The target was an AAA domain protein from the Terrabacteria group: MKKLYLITGPMGVGKTTVGKLLSNTINKTAFIDGDWCIDIHPFIGNKETKGMAINNIIHMIRNYYHCSECNQIVLSWVMSINTVNKIMLSVSDLDLEIYNISLICDKESLAKRWHNDMKTEWRINELLEQSIQSIKSYNDRETSHVIDTSNLLPEQVVELIISKSY

The starting design was an 85-residue minibinder: SPASDAVEKLLEEALSEFFEMEYKKQPEGFRMSKEVKKKMGEFMVSYVKSHGLSEEEIEALKEALREYFQGNPELLKKLLEMVEQ

Folding the sequences together gives this model.
Amino acid sequence: MKKLYLITGPMGVGKTTVGKLLSNTINKTAFIDGDWCIDIHPFIGNKETKGMAINNIIHMIRNYYHCSECNQIVLSWVMSINTVNKIMLSVSDLDLEIYNISLICDKESLAKRWHNDMKTEWRINELLEQSIQSIKSYNDRETSHVIDTSNLLPEQVVELIISKSY
Amino acid sequence: SPASDAVEKLLEEALSEFFEMEYKKQPEGFRMSKEVKKKMGEFMVSYVKSHGLSEEEIEALKEALREYFQGNPELLKKLLEMVEQ
Repeated sequence: MKKLYLITGPMGVGKTTVGKLLSNTINKTAFIDGDWCIDIHPFIGNKETKGMAINNIIHMIRNYYHCSECNQIVLSWVMSINTVNKIMLSVSDLDLEIYNISLICDKESLAKRWHNDMKTEWRINELLEQSIQSIKSYNDRETSHVIDTSNLLPEQVVELIISKSY
Repeated sequence: SPASDAVEKLLEEALSEFFEMEYKKQPEGFRMSKEVKKKMGEFMVSYVKSHGLSEEEIEALKEALREYFQGNPELLKKLLEMVEQ
């Protein structure tokens, strides 16, 4: 059975780093960064572009699912509960085992990571405050495994995901 | 449209409640089995209908179901029949 990892969490928490490392650790694994699917210059995030991005993500998941060289798919993206559920519904015809994972950290760790992430050109102080405020919503999710990464290296987070020790 | 927006909100609520119940039953990995898909579709219709729908909202529900279940025509037919009951 093929596996789908949905990795979400506050902007700047390290979703891309963890998702990429996870995909490089497991053989025959595809990686999707949701930000690739809305990569419009300048950045415009609204109902239309987010809907388009979800459709792009679903198409990539389906294409990787049908590829015989791909046994696992990792998606990293900032996703609301409704976005996660829409993706799960939209691939419900596929024979997938789905792992829904939320990464969180304390606000001090988030601020530190905010300035070190490879997406630094999108990282302004107003967005940092929005991301900090979002930590609670990810922590409270009943439909995902929540991993507090405040004192963990990316390799340790990936180890927890693989071993299901979260 | 107002009818489409209202139905979409109810469907989001239904999915959230459904996945909360079903995800807890499968803590090591969630599988969308044939039985889970059937339960999901039936729950979505029941949940949305329980809120009392206008004729426009009923048609919007049918359109959403066609979109979401187009890959499963047998289930889609049953769900559309449920909407009409």

The site combined a helical face of the target (Asn82, Asn85, Lys86, Met88, Leu89), the following loop (Ser92, Asp93), a strand edge (Glu97, Ile98) and the stretch from Glu142 to His145. The binder's first helix lay along the helical face, the loop after it paired with the strand, and its second and third helices reached target Leu89. All structures and binding effects described here were computed, and none was measured in a laboratory.

## Trial 1: Lys37→Asn

Lys37, in the binder's second helix, packed on target Ser92 and hydrogen-bonded to its backbone. Replacing it with Asn was predicted to boost binding, and this design became the running best. Asn37 hydrogen-bonded to Ser92 and lay against both it and target Asp93. A short amide probably suited this close polar loop better than a long, flexible lysine.

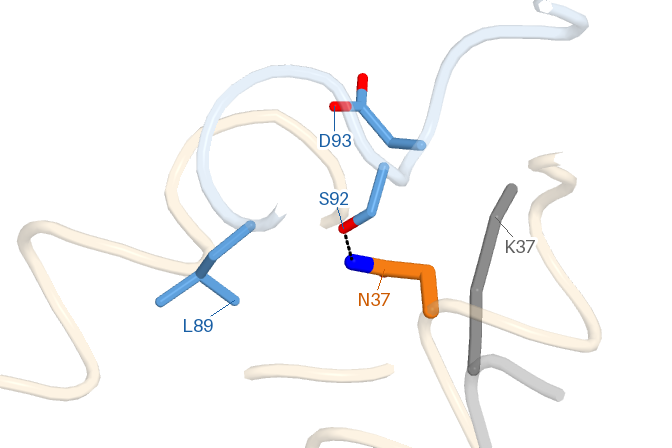
Lys37→Asn is shown beside target Leu89, Ser92 and Asp93, with the old side chain gray, the new one orange and target residues blue. These views use one predicted model apiece and draw its polar contacts as dashes; only those that persist from model to model count as bonds in the text.

## Trial 2: Phe19→Leu and Asn37→Gln

Phe19, in the binder's first helix, rested on target Asn85 and Met88, while Asn37 engaged target Ser92 and Asp93. The variant came out behind in the prediction and was dropped. Leu19 no longer reached Met88, and Gln37 kept only its packing on Ser92. Either the smaller hydrophobe or the longer amide could have been responsible.

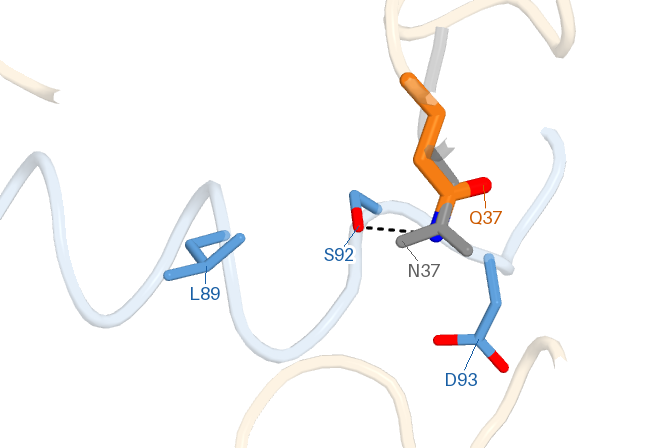
Asn37→Gln is shown with target Leu89, Ser92 and Asp93.

## Trial 3: Phe19→Lys and Glu28→Asp

Phe19 covered target Asn85 and Met88, and the backbone of binder loop residue Glu28 hydrogen-bonded to target His145. The predicted effect was strongly negative. Lys19 hydrogen-bonded to Asn85 and still touched Met88, but the bonds to His145 from binder residues 27 and 28 disappeared. A charge beside the nonpolar Met88 may have been costly, as may the loosened loop.

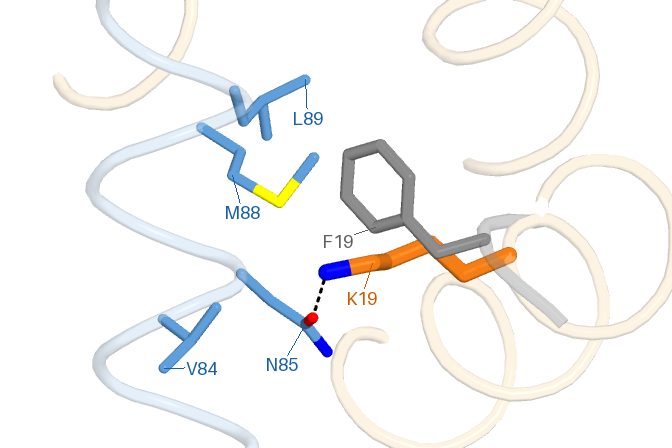
Phe19→Lys is shown with target Val84, Asn85, Met88 and Leu89.

## Trial 4: Leu15→Tyr and Tyr23→Arg

In the binder's first helix, Leu15 touched target Leu89, and Tyr23 lay across target Glu142, Thr143 and Ser144. This pair underperformed badly in silico. Tyr15 spread onto target Asn85 and Lys86, whereas Arg23 held only Thr143, adding a hydrogen bond to its backbone. Binder Ser33 also lost its backbone bond to target Ser92. Extra bulk at 15 may have displaced the binder, or Arg may have been a poor stand-in for a flat ring.

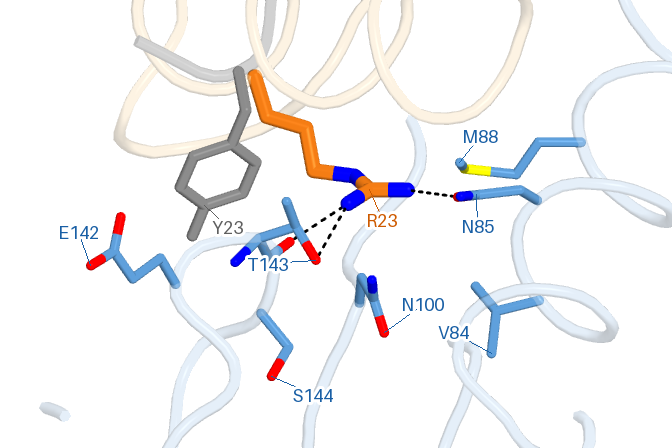
Tyr23→Arg is shown with target Val84, Asn85, Met88, Asn100, Glu142, Thr143 and Ser144.

## Trial 5: Leu15→Glu and Phe30→Glu

Binder Leu15 packed on target Leu89, and Phe30, in the binder's loop, paired backbone to backbone with target Ile98. The substitutions were expected to hurt severely. The complex could not be modelled with confidence, leaving no new contacts to interpret. Plausible causes were a carboxylate against nonpolar Leu89 and another near target Glu97.

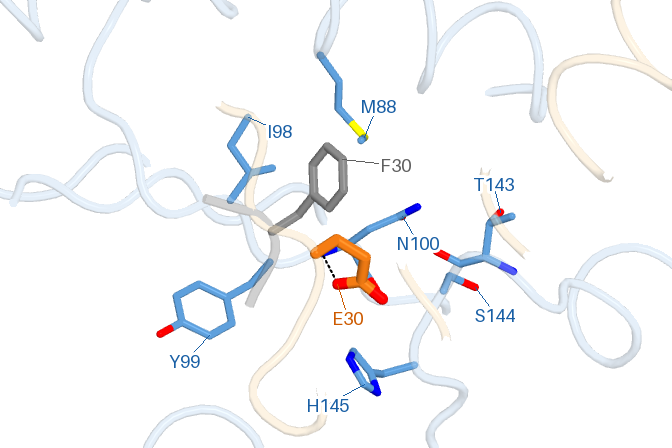
Phe30→Glu is shown with target Met88, Ile98, Tyr99, Asn100, Thr143, Ser144 and His145.

## Trial 6: Glu12→Tyr and Ser33→Leu

Glu12, in the binder's first helix, hydrogen-bonded to target Asn82, and loop residue Ser33 made a backbone bond with target Ser92. The design fell far behind in the prediction. Tyr12 packed on Asn82 without the hydrogen bond, Leu33 only grazed Ser92, and binder Met32 left target Met88 and Leu96. A bulky leucine may have unsettled the loop, though its effect could not be separated from the tyrosine's.

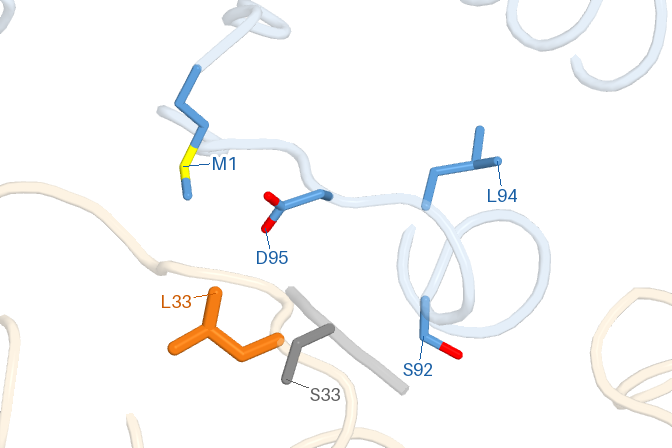
Ser33→Leu is shown with target Met1, Ser92, Leu94 and Asp95.

## Trial 7: Phe19→Tyr

This substitution added a hydroxyl to the binder ring that sat on target Asn85 and Met88. It was predicted to diminish binding. Tyr19 kept that packing and even hydrogen-bonded to the backbone of target Leu89, but binder Tyr23 lost target Glu142 and Ser144. Accommodating the hydroxyl perhaps shifted the helix or cost more in lost hydration than the new bond repaid.

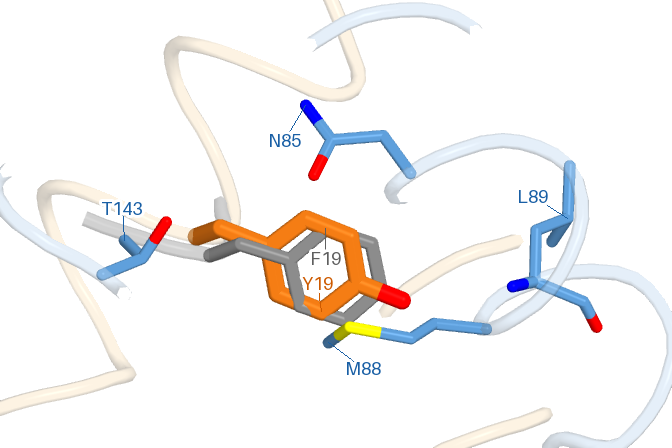
Phe19→Tyr is shown with target Asn85, Met88, Leu89 and Thr143.

## Trial 8: Met40→Leu

Met40, in the binder's second helix, packed on target Leu89. The predicted effect was essentially neutral, and Met was retained. The shorter Leu40 scarcely reached Leu89, while binder Tyr23 gained a backbone-directed hydrogen bond to target Asn100. The Met40 contact may have been minor, or its loss offset elsewhere.

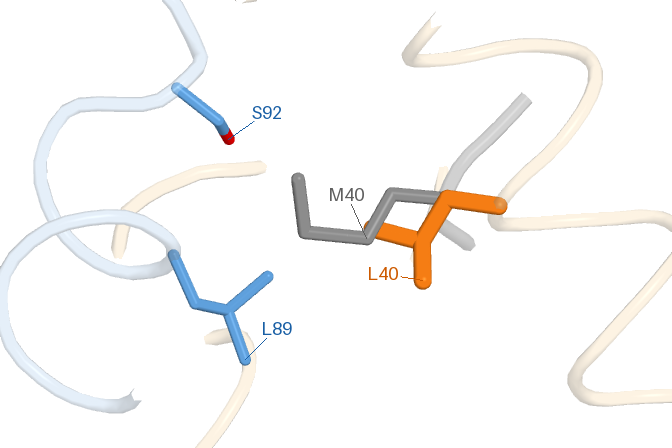
Met40→Leu is shown with target Leu89 and Ser92.

## Trial 9: Phe69→Tyr and Asn72→His

Phe69, in the binder's third helix, touched target Leu89, while Asn72 in the next loop had no consistent partner. The variant came out level in the prediction and was not kept. Tyr69 stayed on Leu89, and His72 hydrogen-bonded to target Ser92 and touched Asp93. Losses around binder Met32 may have cancelled these gains.

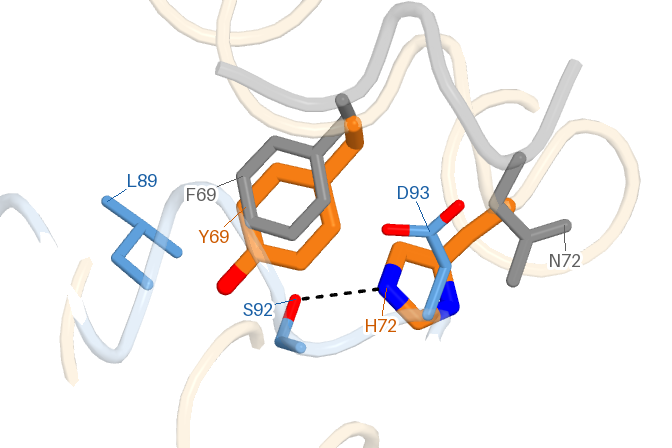
Asn72→His and Phe69→Tyr are shown with target Leu89, Ser92 and Asp93.

## Trial 10: Glu12→Phe and Phe30→Lys

Binder Glu12 hydrogen-bonded to target Asn82, and Phe30 held target Ile98 through its backbone. Together the substitutions were expected to help, and both entered the running best. Phe12 packed on Asn82, Lys30 preserved the backbone pairing, and binder Glu67 gained a salt bridge to target Lys86, although binder Tyr23 lost packing. A ring may have covered Asn82 more usefully than an exposed hydrogen bond, but neither substitution was tested alone.

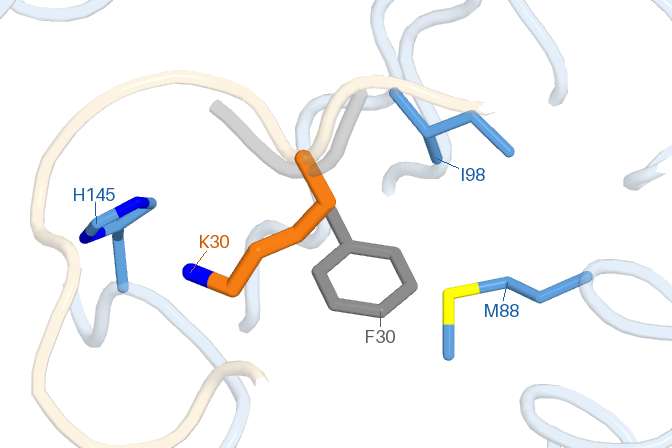
Phe30→Lys is shown with target Met88, Ile98 and His145.

## Trial 11: Phe19→Leu and Asn37→Gln

This pair returned on the new running best, where Phe19 still covered target Asn85 and Met88 and Asn37 still bonded to target Ser92. It was predicted to diminish binding sharply. Leu19 again missed Met88, Gln37 touched only target Asp93, and binder Glu8 lost its salt bridge to target Lys47. The repeated losses suggested that side-chain size mattered at one or both positions.

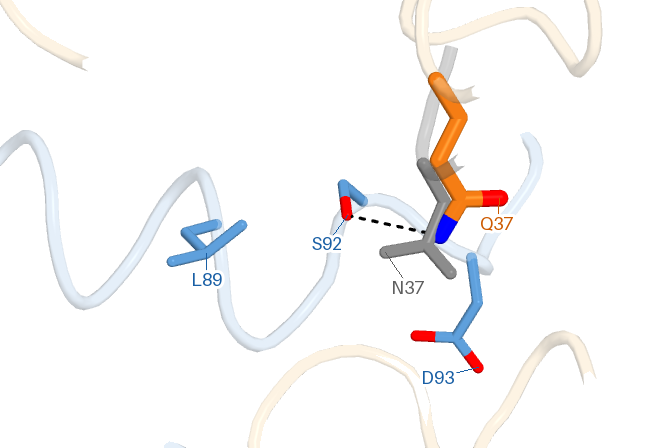
Asn37→Gln is shown with target Leu89, Ser92 and Asp93.

## Trial 12: Lys30→Leu and Gly71→Tyr

Binder Lys30 paired with the backbone of target Ile98, and Gly71, just past the third helix, only brushed target Arg62 and Asp93. The variant outperformed the running best in silico and replaced it. Leu30 kept the pairing, Tyr71 packed on Arg62, and binder Tyr23 regained target Glu142 and Thr143. Aromatic rings stack well on arginine, and leucine could suit the nonpolar surroundings of Ile98, so either may have contributed.

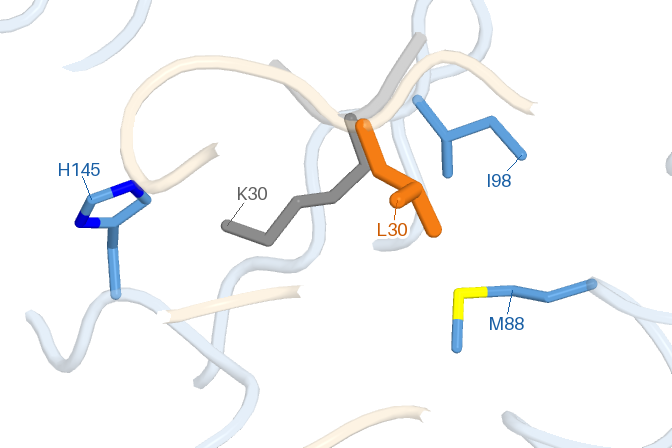
Lys30→Leu is shown with target Met88, Ile98 and His145.

## Trial 13: Phe19→Ala and Asn37→Leu

Binder Phe19 lay on target Asn85 and Met88, and Asn37 now hydrogen-bonded to target Ser92, including its backbone. The predicted effect was large and negative. Ala19 lost the ring's packing, and Leu37 touched Ser92 with no polar group to offer it. The likely costs were a gap at 19 and missing hydrogen bonds at 37.

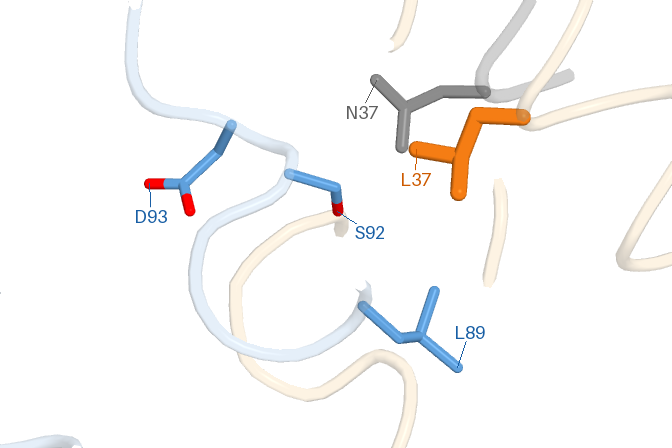
Asn37→Leu is shown with target Leu89, Ser92 and Asp93.

## Trial 14: Phe12→Trp and Leu30→Gln

Binder Phe12 rested on target Asn82, and Leu30 paired with target Ile98. These substitutions were expected to hurt and were set aside. Trp12 extended to target Lys86 and Gln30 kept the pairing, but binder Pro27 lost its bond to target His145, and binder Glu28 came close to the like-charged target Glu97. A shifted loop may have outweighed the larger ring's extra reach.

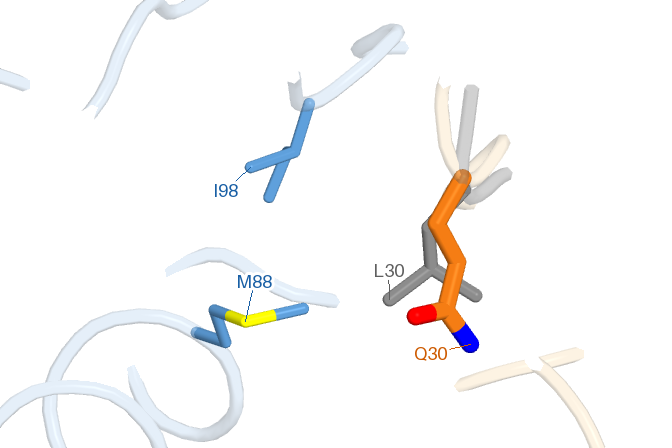
Leu30→Gln is shown with target Met88 and Ile98.

## Trial 15: Phe12→Asn and Met44→Lys

Binder Phe12 packed on target Asn82, and Met44, in the second helix, on target Leu89. The design came out far behind in the prediction. Asn12 still touched Asn82, but Lys44 made almost no contact with Leu89. Both substitutions traded nonpolar surface for polar groups, and the lysine may also have disturbed the binder's own packing.

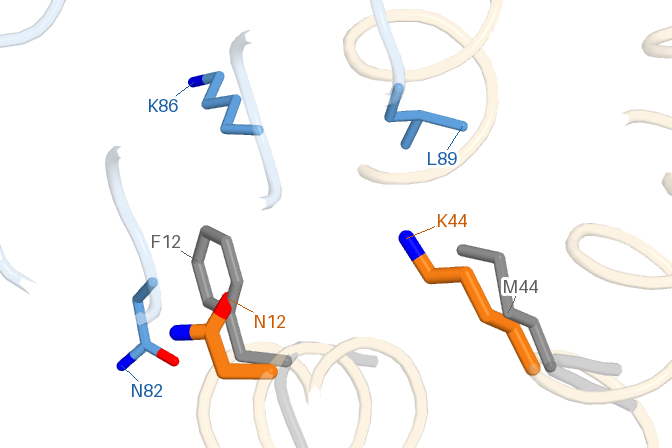
Phe12→Asn and Met44→Lys are shown with target Asn82, Lys86 and Leu89.

## The final design

The overall best came from trial 12: SPASDAVEKLLFEALSEFFEMEYKKQPEGLRMSKEVNKKMGEFMVSYVKSHGLSEEEIEALKEALREYFQYNPELLKKLLEMVEQ

It carried Glu12→Phe, Phe30→Leu, Lys37→Asn and Gly71→Tyr. It came out far ahead of the starting design in the prediction, with a confidently modelled interface.

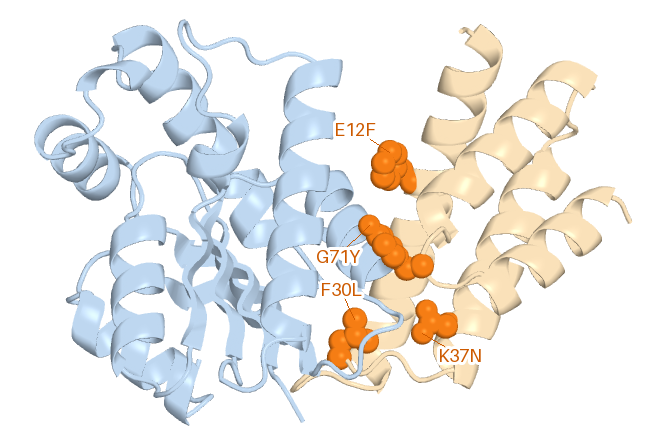
The final complex is shown with the target pale blue, the binder pale orange and the side chains that differ from the start as orange spheres.

The predictions favored nonpolar cover for target Met88 and Leu89, supplied by binder Leu15, Phe19, Met40, Met44 and Tyr68. Phe was preferred at 19, where even an added hydroxyl was expected to hurt, while 40 tolerated Leu. At 37 they favored a short amide that could hydrogen-bond to target Ser92. These were the only preferences isolated by single substitutions.

Paired substitutions pointed, less firmly, to binder Phe12 on target Asn82, Tyr23 along target Glu142 to His145, and Tyr71 on target Arg62. Binder position 30 bonded to target Ile98 through its backbone and accepted several side chains, with Leu in the best design. At the rim, binder Asp5 and Glu8 met target Lys47, binder Glu67 met target Lys86, and binder Arg31 met target Glu97.

The predictions disfavored designs that placed charges against the Met88 and Leu89 patch, shrank residue 19, lengthened or removed the amide at 37, or put bulk at 15 or 33. New contacts offered no assurance of better predicted binding when established ones were lost in exchange.